Scientist: The target is a putative translation initiation inhibitor of the YjgF family from Saliniramus, with this sequence: MRRFITTTQSPEAEFGFARAVIQDPFVFLSCVYGYDPESMTMPEDVTQQTCNCWDSIAATLQGAESALEEIVKARICVTDPAYGEPVLDACARRMAEILPASTLMVVSGLMRPEMKVGIEVTAMWSLAREW

The starting nanobody, numbered sequentially along its chain, is: QVQLVETGGGLVQAGGSLRLSCAASGNSISGMRLGWFRQAPGKQRELVAAISSSGITYYADSVKGRFTISRDNTKGSVYLQMNSLKPEDTAVYYCAALAFYEDGSREIYWGRGTQVTVSS

Co-folded model of the target and the binder:
Amino acid sequence: MRRFITTTQSPEAEFGFARAVIQDPFVFLSCVYGYDPESMTMPEDVTQQTCNCWDSIAATLQGAESALEEIVKARICVTDPAYGEPVLDACARRMAEILPASTLMVVSGLMRPEMKVGIEVTAMWSLAREW
Amino acid sequence: QVQLVETGGGLVQAGGSLRLSCAASGNSISGMRLGWFRQAPGKQRELVAAISSSGITYYADSVKGRFTISRDNTKGSVYLQMNSLKPEDTAVYYCAALAFYEDGSREIYWGRGTQVTVSS
């Protein structure tokens, strides 16, 4: 059965998409951006935006009965080539023991000019492998 | 802080049946995945069956159609019905619970194991 995770703190309801879609054994997360969860402002520093993305991803995965180490695919979008290396460095600290298939793309922009990074992940429940 | 205790193991003839039970105590298991693993002598521990908190099940290919996992969240229990047992099913069977945390981590709790021996 397909299940959905929704939140009132983002445009998902407004634009008709879910925070995450759970379709056994997969969890598909919509792209997250680096908003500070308390103030809902976007930090200037792209590394801080990246850390905020991963914190949001981690919390969403818990709600899906999953964890960071179950991520199998990551798509990372940055708005400037200069952000590539610092964003990859920050992601590597979170992905070092996970080793998901990863793509980093330089895109012409994200929905808001202050958004410098967006991260989309897919997780797979580890029922067939080790726990 | 979850403690798991398996019961129901024993000696059975090939083609027979056994029902394993696992009682959980401590924190609620209602948000956890539950599973049964087994380890035969000289082999690595392998997943046999798992069940999500919503009742979605998974089975190893070697046991599909013969084994059935179920859970009772009210009693805090998980069960494994094993039918048409084969000598290659001989192993120590472990109950396991997988917890998920807000920081993105997970933790696995293991039972002590129960021996299942299938004679030919």
């Amino acid at each position: 059965m397909r299940r959905f995770i929704t939140t009132t703190q983002s445009p998902e309801a407004e634009f008709g998409f879910a925070r995450a879609v759970i379709q056994d054994p997969f969890v598909f997360l919509s792209c997250v951006y680096g908003y500070d969860p308390e103030s809902m402002t976007m930090p200037e520093d792209v590394t801080q935006q990246t850390c905020n993305c991963w914190d949001s991803i981690a919390a969403t995965l818990q709600g899906a009965e999953s964890a960071l180490e179950e991520i199998v695919k990551a798509r990372i979008c940055v708005t400037d080539p200069a952000y590539g290396e610092p964003v990859l460095d920050a992601c590597a600290r979170r992905m070092a023991e996970i080793l998901p298939a990863s793509t980093l793309m330089v895109v012409s922009g994200l929905m808001r000019p202050e958004m410098k990074v967006g991260i989309e992940v897919t997780a797979m429940w580890s029922l067939a492998r080790e726990w | 802080q979850v403690q798991l205790v398996e019961t129901g193991g024993g000696l059975v003839q090939a083609g027979g049946s056994l029902r394993l039970s696992c009682a959980a105590s401590g924190n609620s298991i209602s948000g956890m995945r539950l599973g049964w693993f087994r380890q035969a002598p000289g082999k690595q521990r392998e997943l046999v069956a798992a069940i999500s908190s919503s009742g979605i099940t998974y089975y190893a290919d070697s046991v599909k159609g013969r084994f059935t996992i179920s859970r009772d969240n009210t009693k805090g229990s998980v069960y494994l019905q094993m039918n048409s047992l084969k000598p290659e099913d001989t192993a120590v069977y472990y109950c396991a619970a997988l917890a998920f945390y807000e920081d993105g981590s997970r933790e696995i709790y293991w039972g002590r194991g129960t021996q299942v021996t299938v004679s030919s």

Colleague: Every structure and outcome here is a computed prediction, not a measurement.

Scientist: In the binder's CDR2, Ser53 hydrogen-bonds to target Glu65. What does Ser53Arg do?

Colleague: The mutant ranks far worse, and no reliable binding pose emerges. Arginine may be too long for this spot, despite its complementary charge. The starting design remains the template, the one we mutate next.

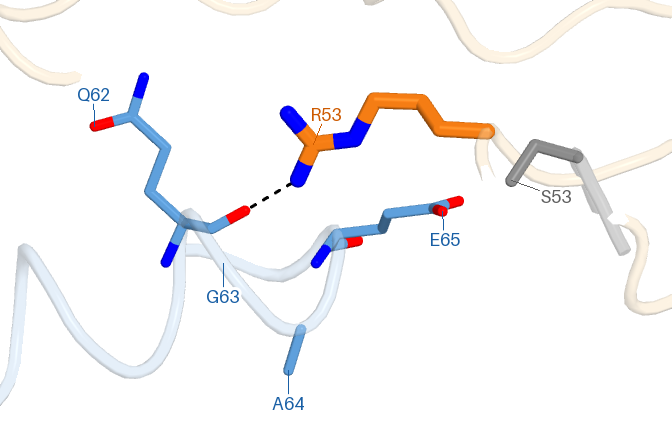
Ser53Arg near target Gln62 and Glu65, with the old side chain gray, the new one orange and target residues blue. Only one of the repeated predictions is pictured each time, with dashes for its possible hydrogen bonds; some don't hold up in repeat predictions, and the text doesn't count them.

Scientist: Nearby, binder Ile56 rests against target Asp24 and Trp125. How about Ile56Phe?

Colleague: That ranks better and becomes the template. Phenylalanine keeps both contacts and adds target Pro25, while binder Ala50 now meets Trp125. A broad ring probably suits the proline and tryptophan surfaces.

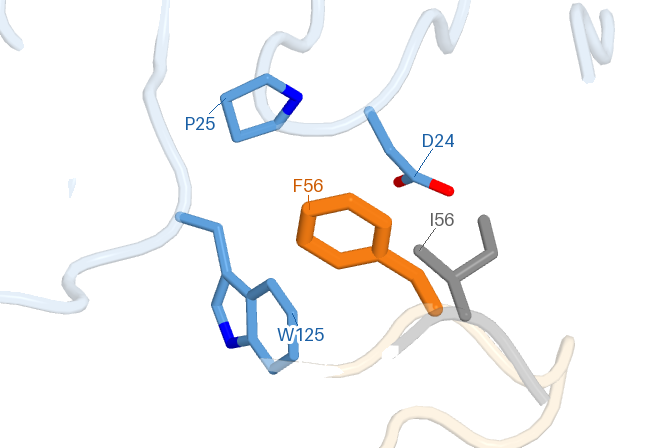
Ile56Phe with target Asp24, Pro25 and Trp125.

Scientist: In CDR3, Arg106 lies against target Ala67 and Glu69 and forms salt bridges with Glu69 and Glu70. What about Arg106Thr?

Colleague: It ranks far worse, so arginine stays. Threonine makes no lasting contact, and the pose shifts: binder Arg33 trades target Glu65, Glu70 and Trp125 for Asp24, Leu127 and Arg129. In this template, Arg106 seems to help hold the orientation.

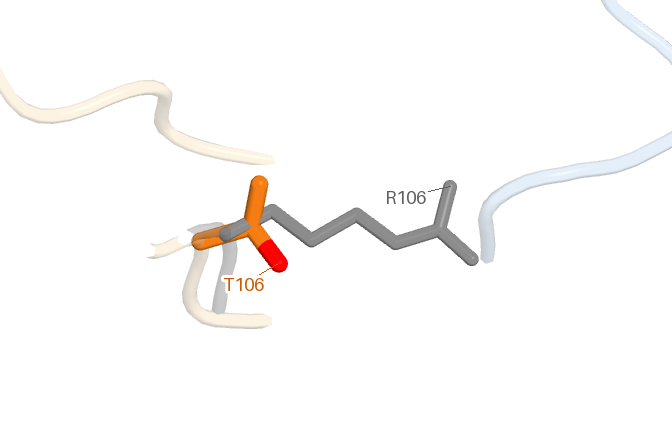
Arg106Thr, with the old binder superimposed on the new pose.

Scientist: Binder Tyr58 contacts target Leu127, and binder Tyr101 only grazes target Ala58 and Gln62. How do Tyr58Ile and Tyr101Lys fare together?

Colleague: They rank better, and both enter the template. Ile58 sits against target Trp125, while Lys101 remains peripheral. The changed packing may explain the gain, but neither mutation is tested alone.

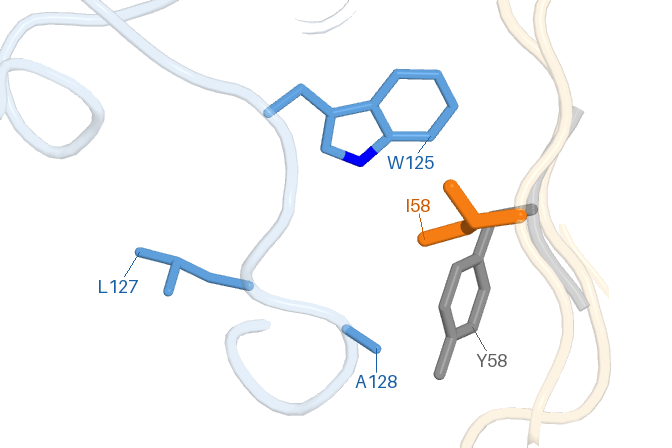
Tyr58Ile with target Trp125, Leu127 and Ala128.

Scientist: What about Ser52Asp with Phe100Trp? Ser52 touches target Trp125. Phe100, in CDR3, covers target Gln62, Glu65, Ser66 and Ala67, and its backbone hydrogen-bonds to Gln62.

Colleague: This pair ranks far worse and yields no dependable pose. Tryptophan might be too bulky, or aspartate might be repelled by nearby target acids.

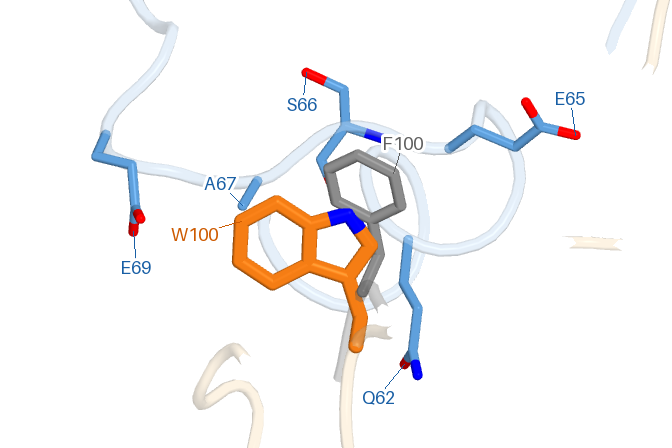
Phe100Trp with target Gln62, Glu65, Ser66 and Ala67.

Scientist: Suppose that phenylalanine shrinks through Phe100Leu, alongside Ile51Val, where the isoleucine just brushes target Trp125?

Colleague: The ranking is again far worse. Val51 stays marginal, Leu100 only skims target Gln62 and Ser66, and binder Gly104 loses its backbone hydrogen bond with target Leu68. Losing the ring plausibly loosens CDR3, though Ile51Val could contribute.

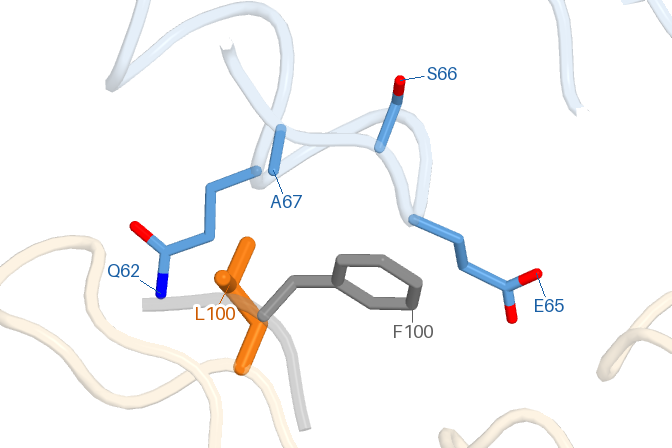
Phe100Leu with target Gln62, Glu65, Ser66 and Ala67.

Scientist: In the current template, Arg106 touches target Ala67 and Glu69, forms a salt bridge with Glu69 and hydrogen-bonds to the Glu130 backbone. What happens with Arg106Val?

Colleague: It ranks about the same, so the template stands. Valine hardly reaches target Ala67 and Glu69, suggesting that arginine's interactions bring little net benefit in this background.

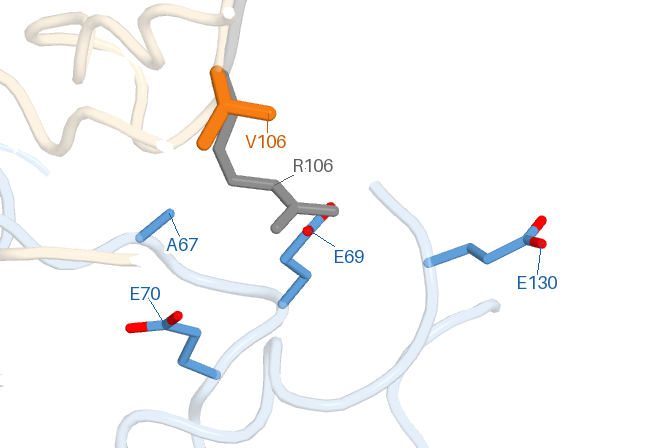
Arg106Val with target Ala67, Glu69, Glu70 and Glu130.

Scientist: Binder Ser54 touches and hydrogen-bonds to target Arg3, while binder Ala97 brushes target Trp131. And Ser54Val with Ala97Asn?

Colleague: That mutant ranks far worse and cannot be placed with confidence. Valine lacks serine's hydrogen-bonding hydroxyl, and asparagine could disturb the base of CDR3. Either might be responsible.

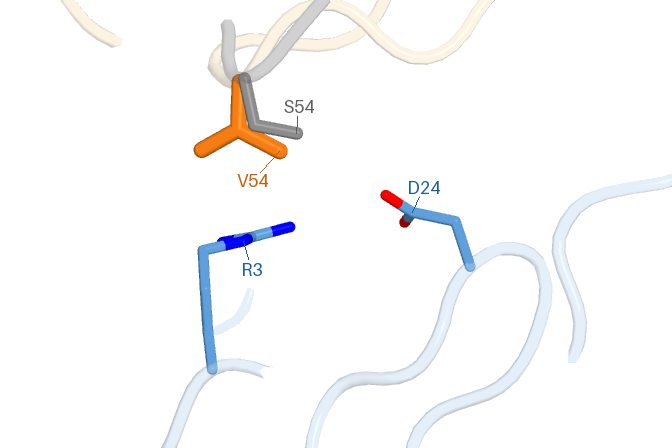
Ser54Val near target Arg3 and Asp24, with the mutant superimposed on the template's pose.

Scientist: Binder Glu102 leans on target Ala59. Does Glu102Asp matter?

Colleague: The ranking is essentially unchanged, and glutamate stays. The shorter aspartate only grazes target Ala58, Ala59 and Gln62, so the original contact probably contributes little.

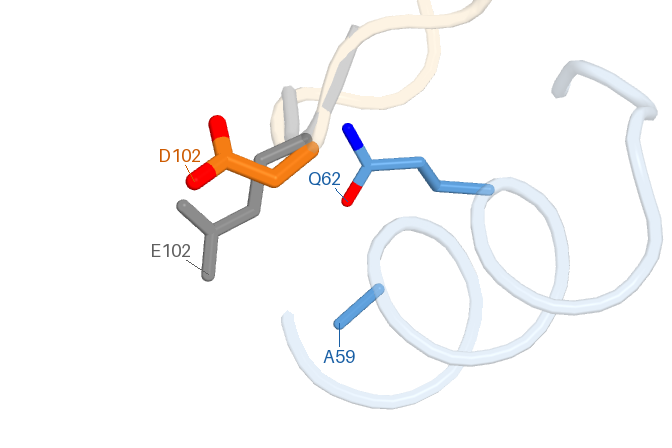
Glu102Asp with target Ala59 and Gln62.

Scientist: How about Phe56Leu with Arg106Tyr? Phe56 covers target Asp24, Pro25 and Trp125, and Arg106 reaches target Ala67, Glu69 and Glu130.

Colleague: Together they rank worse. Leucine keeps the same partners, perhaps fitting them less snugly. Tyrosine touches and hydrogen-bonds to target Glu69 but gives up arginine's other interactions. Since valine is tolerated at 106, losing the Phe56 ring is a plausible cause, though not an isolated one.

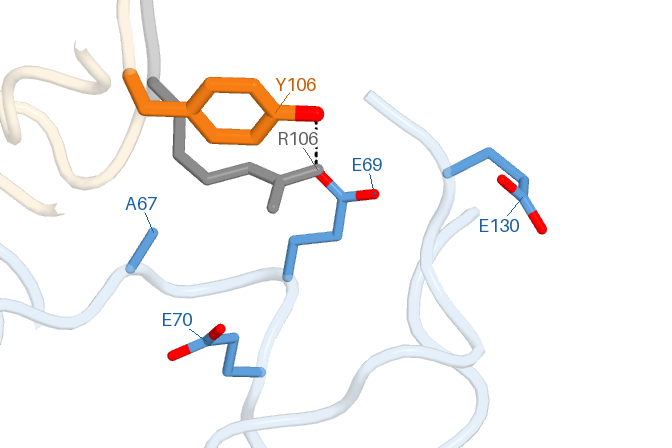
Arg106Tyr with target Ala67, Glu69, Glu70 and Glu130.

Scientist: And Arg106Lys, which keeps the positive charge facing target Glu69?

Colleague: It ranks level with the template, which is retained. Lysine reproduces the packing, the salt bridge and the hydrogen bond to the target's Glu130 backbone, so the two long, basic side chains appear interchangeable here.

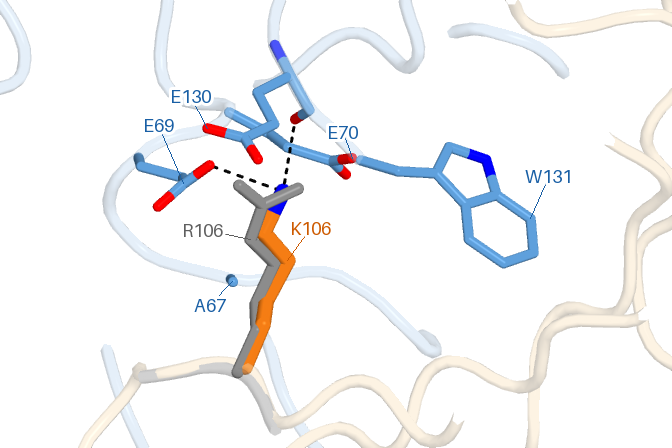
Arg106Lys with target Ala67, Glu69, Glu70 and Glu130.

Scientist: What does Arg106Thr do on this template, where arginine contacts target Ala67, Glu69 and Glu130?

Colleague: This time it ranks better and is carried forward. Threonine only lightly touches target Ala67 and Glu69, so the contacts don't explain the gain. The template has acquired Tyr58Ile and Tyr101Lys since the earlier attempt, and they may make the pose less dependent on Arg106.

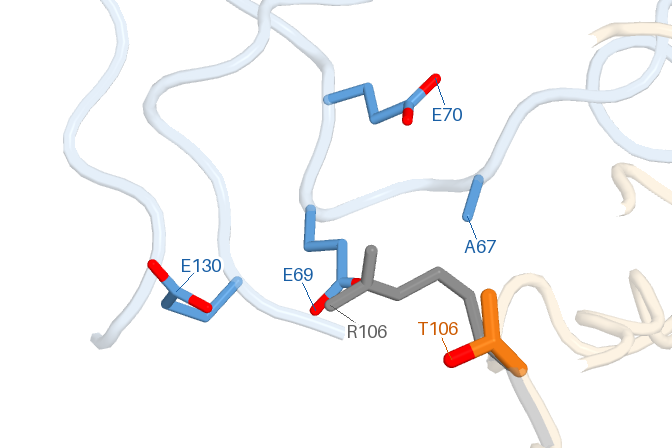
Arg106Thr with target Ala67, Glu69, Glu70 and Glu130.

Scientist: In CDR1, Arg33 hydrogen-bonds to the target's Glu65 backbone, forms a salt bridge with Glu70 and lies against Trp125 and Trp131. Binder Gly35 just reaches Trp131. What about Arg33Ile with Gly35Tyr?

Colleague: The mutant ranks far worse, with no trustworthy pose. Isoleucine cannot supply arginine's polar interactions, and tyrosine may crowd the space that target Trp131 occupies.

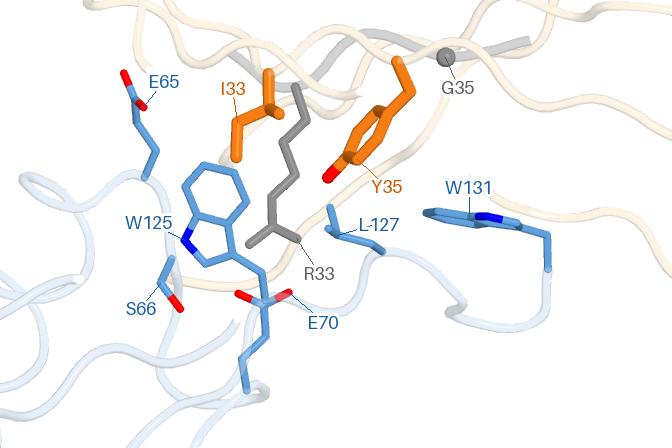
Arg33Ile and Gly35Tyr with target Glu65, Glu70, Trp125 and Trp131.

Scientist: Binder Met32 skims target Glu65, and binder Phe100 still spans target Gln62 and Glu65 through Ala67. How does Met32Tyr with Phe100Ile compare?

Colleague: It ranks far worse than the template, and its placement is uncertain. Branched isoleucine may be a poor substitute for the flat ring, although tyrosine could also disrupt CDR1.

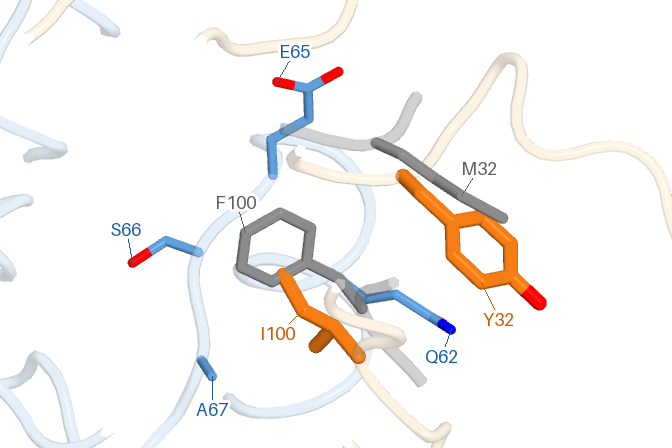
Phe100Ile and Met32Tyr with target Gln62, Glu65, Ser66 and Ala67.

Scientist: Consider Arg33Lys with Ser53Thr. Arg33 engages target Glu65, Glu70, Trp125 and Trp131, while Ser53 hydrogen-bonds to Glu65 through both backbone and side chain.

Colleague: That combination ranks worse. Lysine keeps arginine's contacts, but Thr53 retains only the side-chain bond, and binder Ser54 loses its hydrogen bond to target Arg3. Threonine's extra methyl may displace the CDR2 turn, though a cost from lysine remains possible.

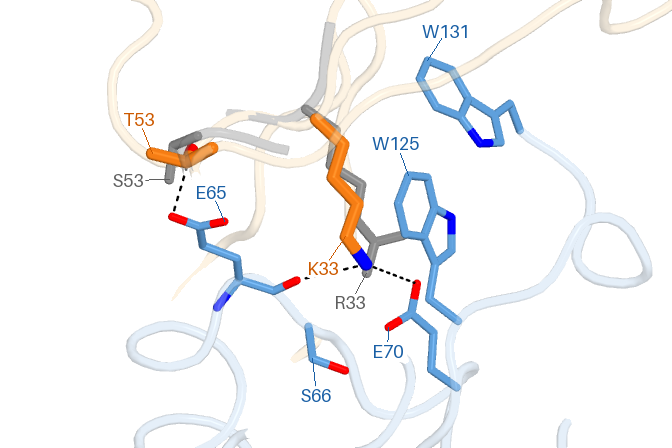
Arg33Lys and Ser53Thr with target Glu65, Glu70, Trp125 and Trp131.

Scientist: What if Gly35Ser, at the edge of target Trp131, accompanies Phe56Leu, where the ring meets target Asp24, Pro25 and Trp125?

Colleague: The result is a worse ranking. Ser35 has no stable contact, and Leu56 misses target Pro25. Binder Arg33, Ala96 and Leu98 all lose target Trp131, although Arg33 gains a salt bridge with target Glu130. Serine may dislodge the tryptophan, but both mutants containing Leu56 rank worse, so either mutation could matter.

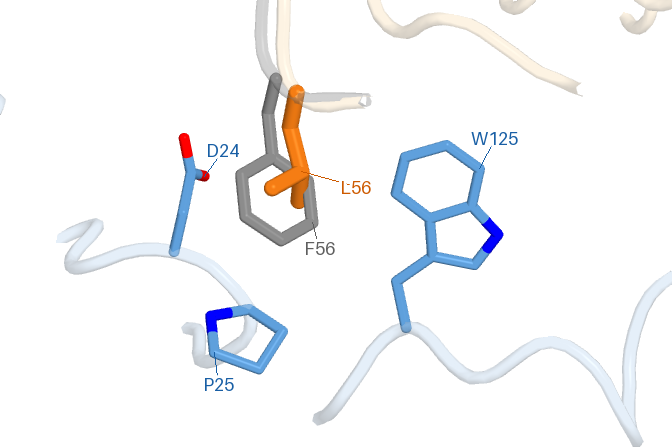
Phe56Leu with target Asp24, Pro25 and Trp125.

Scientist: Binder Ser52 now only brushes target Glu65 and Trp125, and binder Ile58 contacts target Trp125 and Leu127. What do Ser52Asn and Ile58Leu do?

Colleague: They rank better, giving a new template. Asn52 hydrogen-bonds to target Asp24 and rests on Trp125, while Leu58 keeps isoleucine's partners and adds target Ser126. Both plausibly improve the fit of CDR2, but their effects cannot be separated.

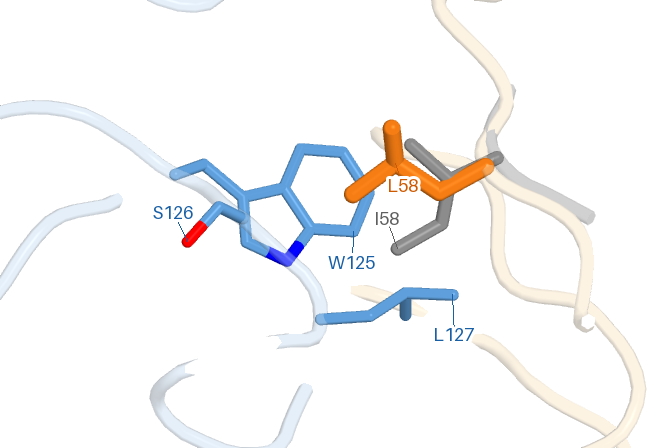
Ile58Leu with target Trp125, Ser126 and Leu127.

Scientist: And Phe100Asn alone, replacing the ring that lies across target Gln62, Glu65, Ser66 and Ala67?

Colleague: It ranks far worse. Asparagine keeps the backbone bond to target Gln62 and adds a hydrogen bond to the Ser66 backbone, but the ring's packing disappears. Binder Glu102 also loses target Ala59, and binder Gly104 its bond with target Leu68. This suggests that phenylalanine seats the surrounding loop.

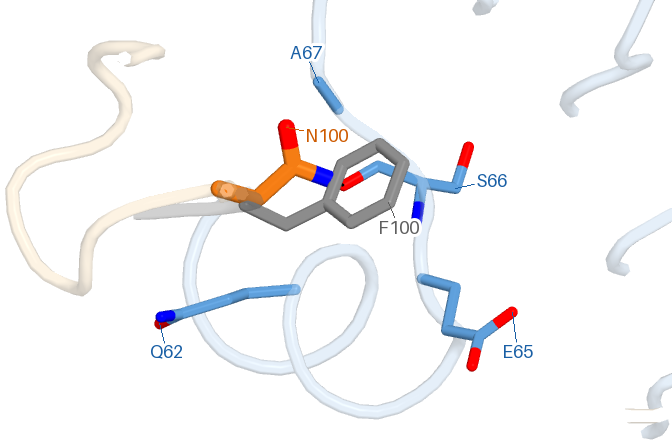
Phe100Asn with target Gln62, Glu65, Ser66 and Ala67.

Scientist: Which design is best overall?

Colleague: The template carrying Ser52Asn, Ile56Phe, Tyr58Leu, Tyr101Lys and Arg106Thr. It ranks far better than the start, and its interface is confidently predicted. Its sequence is: QVQLVETGGGLVQAGGSLRLSCAASGNSISGMRLGWFRQAPGKQRELVAAINSSGFTLYADSVKGRFTISRDNTKGSVYLQMNSLKPEDTAVYYCAALAFKEDGSTEIYWGRGTQVTVSS

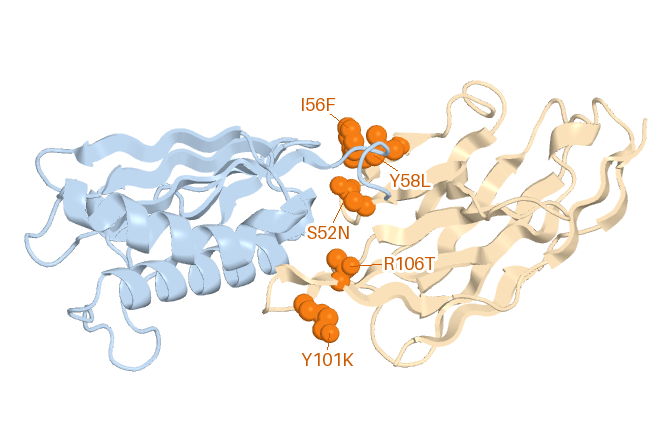
The whole final complex, with the target pale blue, the binder pale orange and side chains that differ from the start as orange spheres.

Scientist: So what does this target want from a binder?

Colleague: The predictions favor close packing around target Trp125, Leu127 and Trp131. In CDR2, that means an aromatic Phe56 reaching target Pro25, with aliphatic Leu58 and neutral, polar Asn52 favored as a pair. Small serines at 53 and 54 supply hydrogen bonds to target Glu65 and Asp24. Binder Phe37, Leu47, Ala50, Ala96 and Leu98 surround target Trp131, with binder Gly35 apparently leaving it room.

They also favor keeping binder Arg33, whose long, charged side chain links target Glu70 with both tryptophans, and binder Phe100, which appears to support the backbone bond from Gly104 to target Leu68. Binder position 106 depends on context: threonine is favored only after the mutations at 58 and 101.

The modelled outcomes argue against replacing Phe100 or putting arginine at 53. More tentatively, because the evidence comes from paired mutations, they also argue against enlarging Gly35, removing the charge at 33, or placing an acid at 52, valine at 54 or leucine at 56.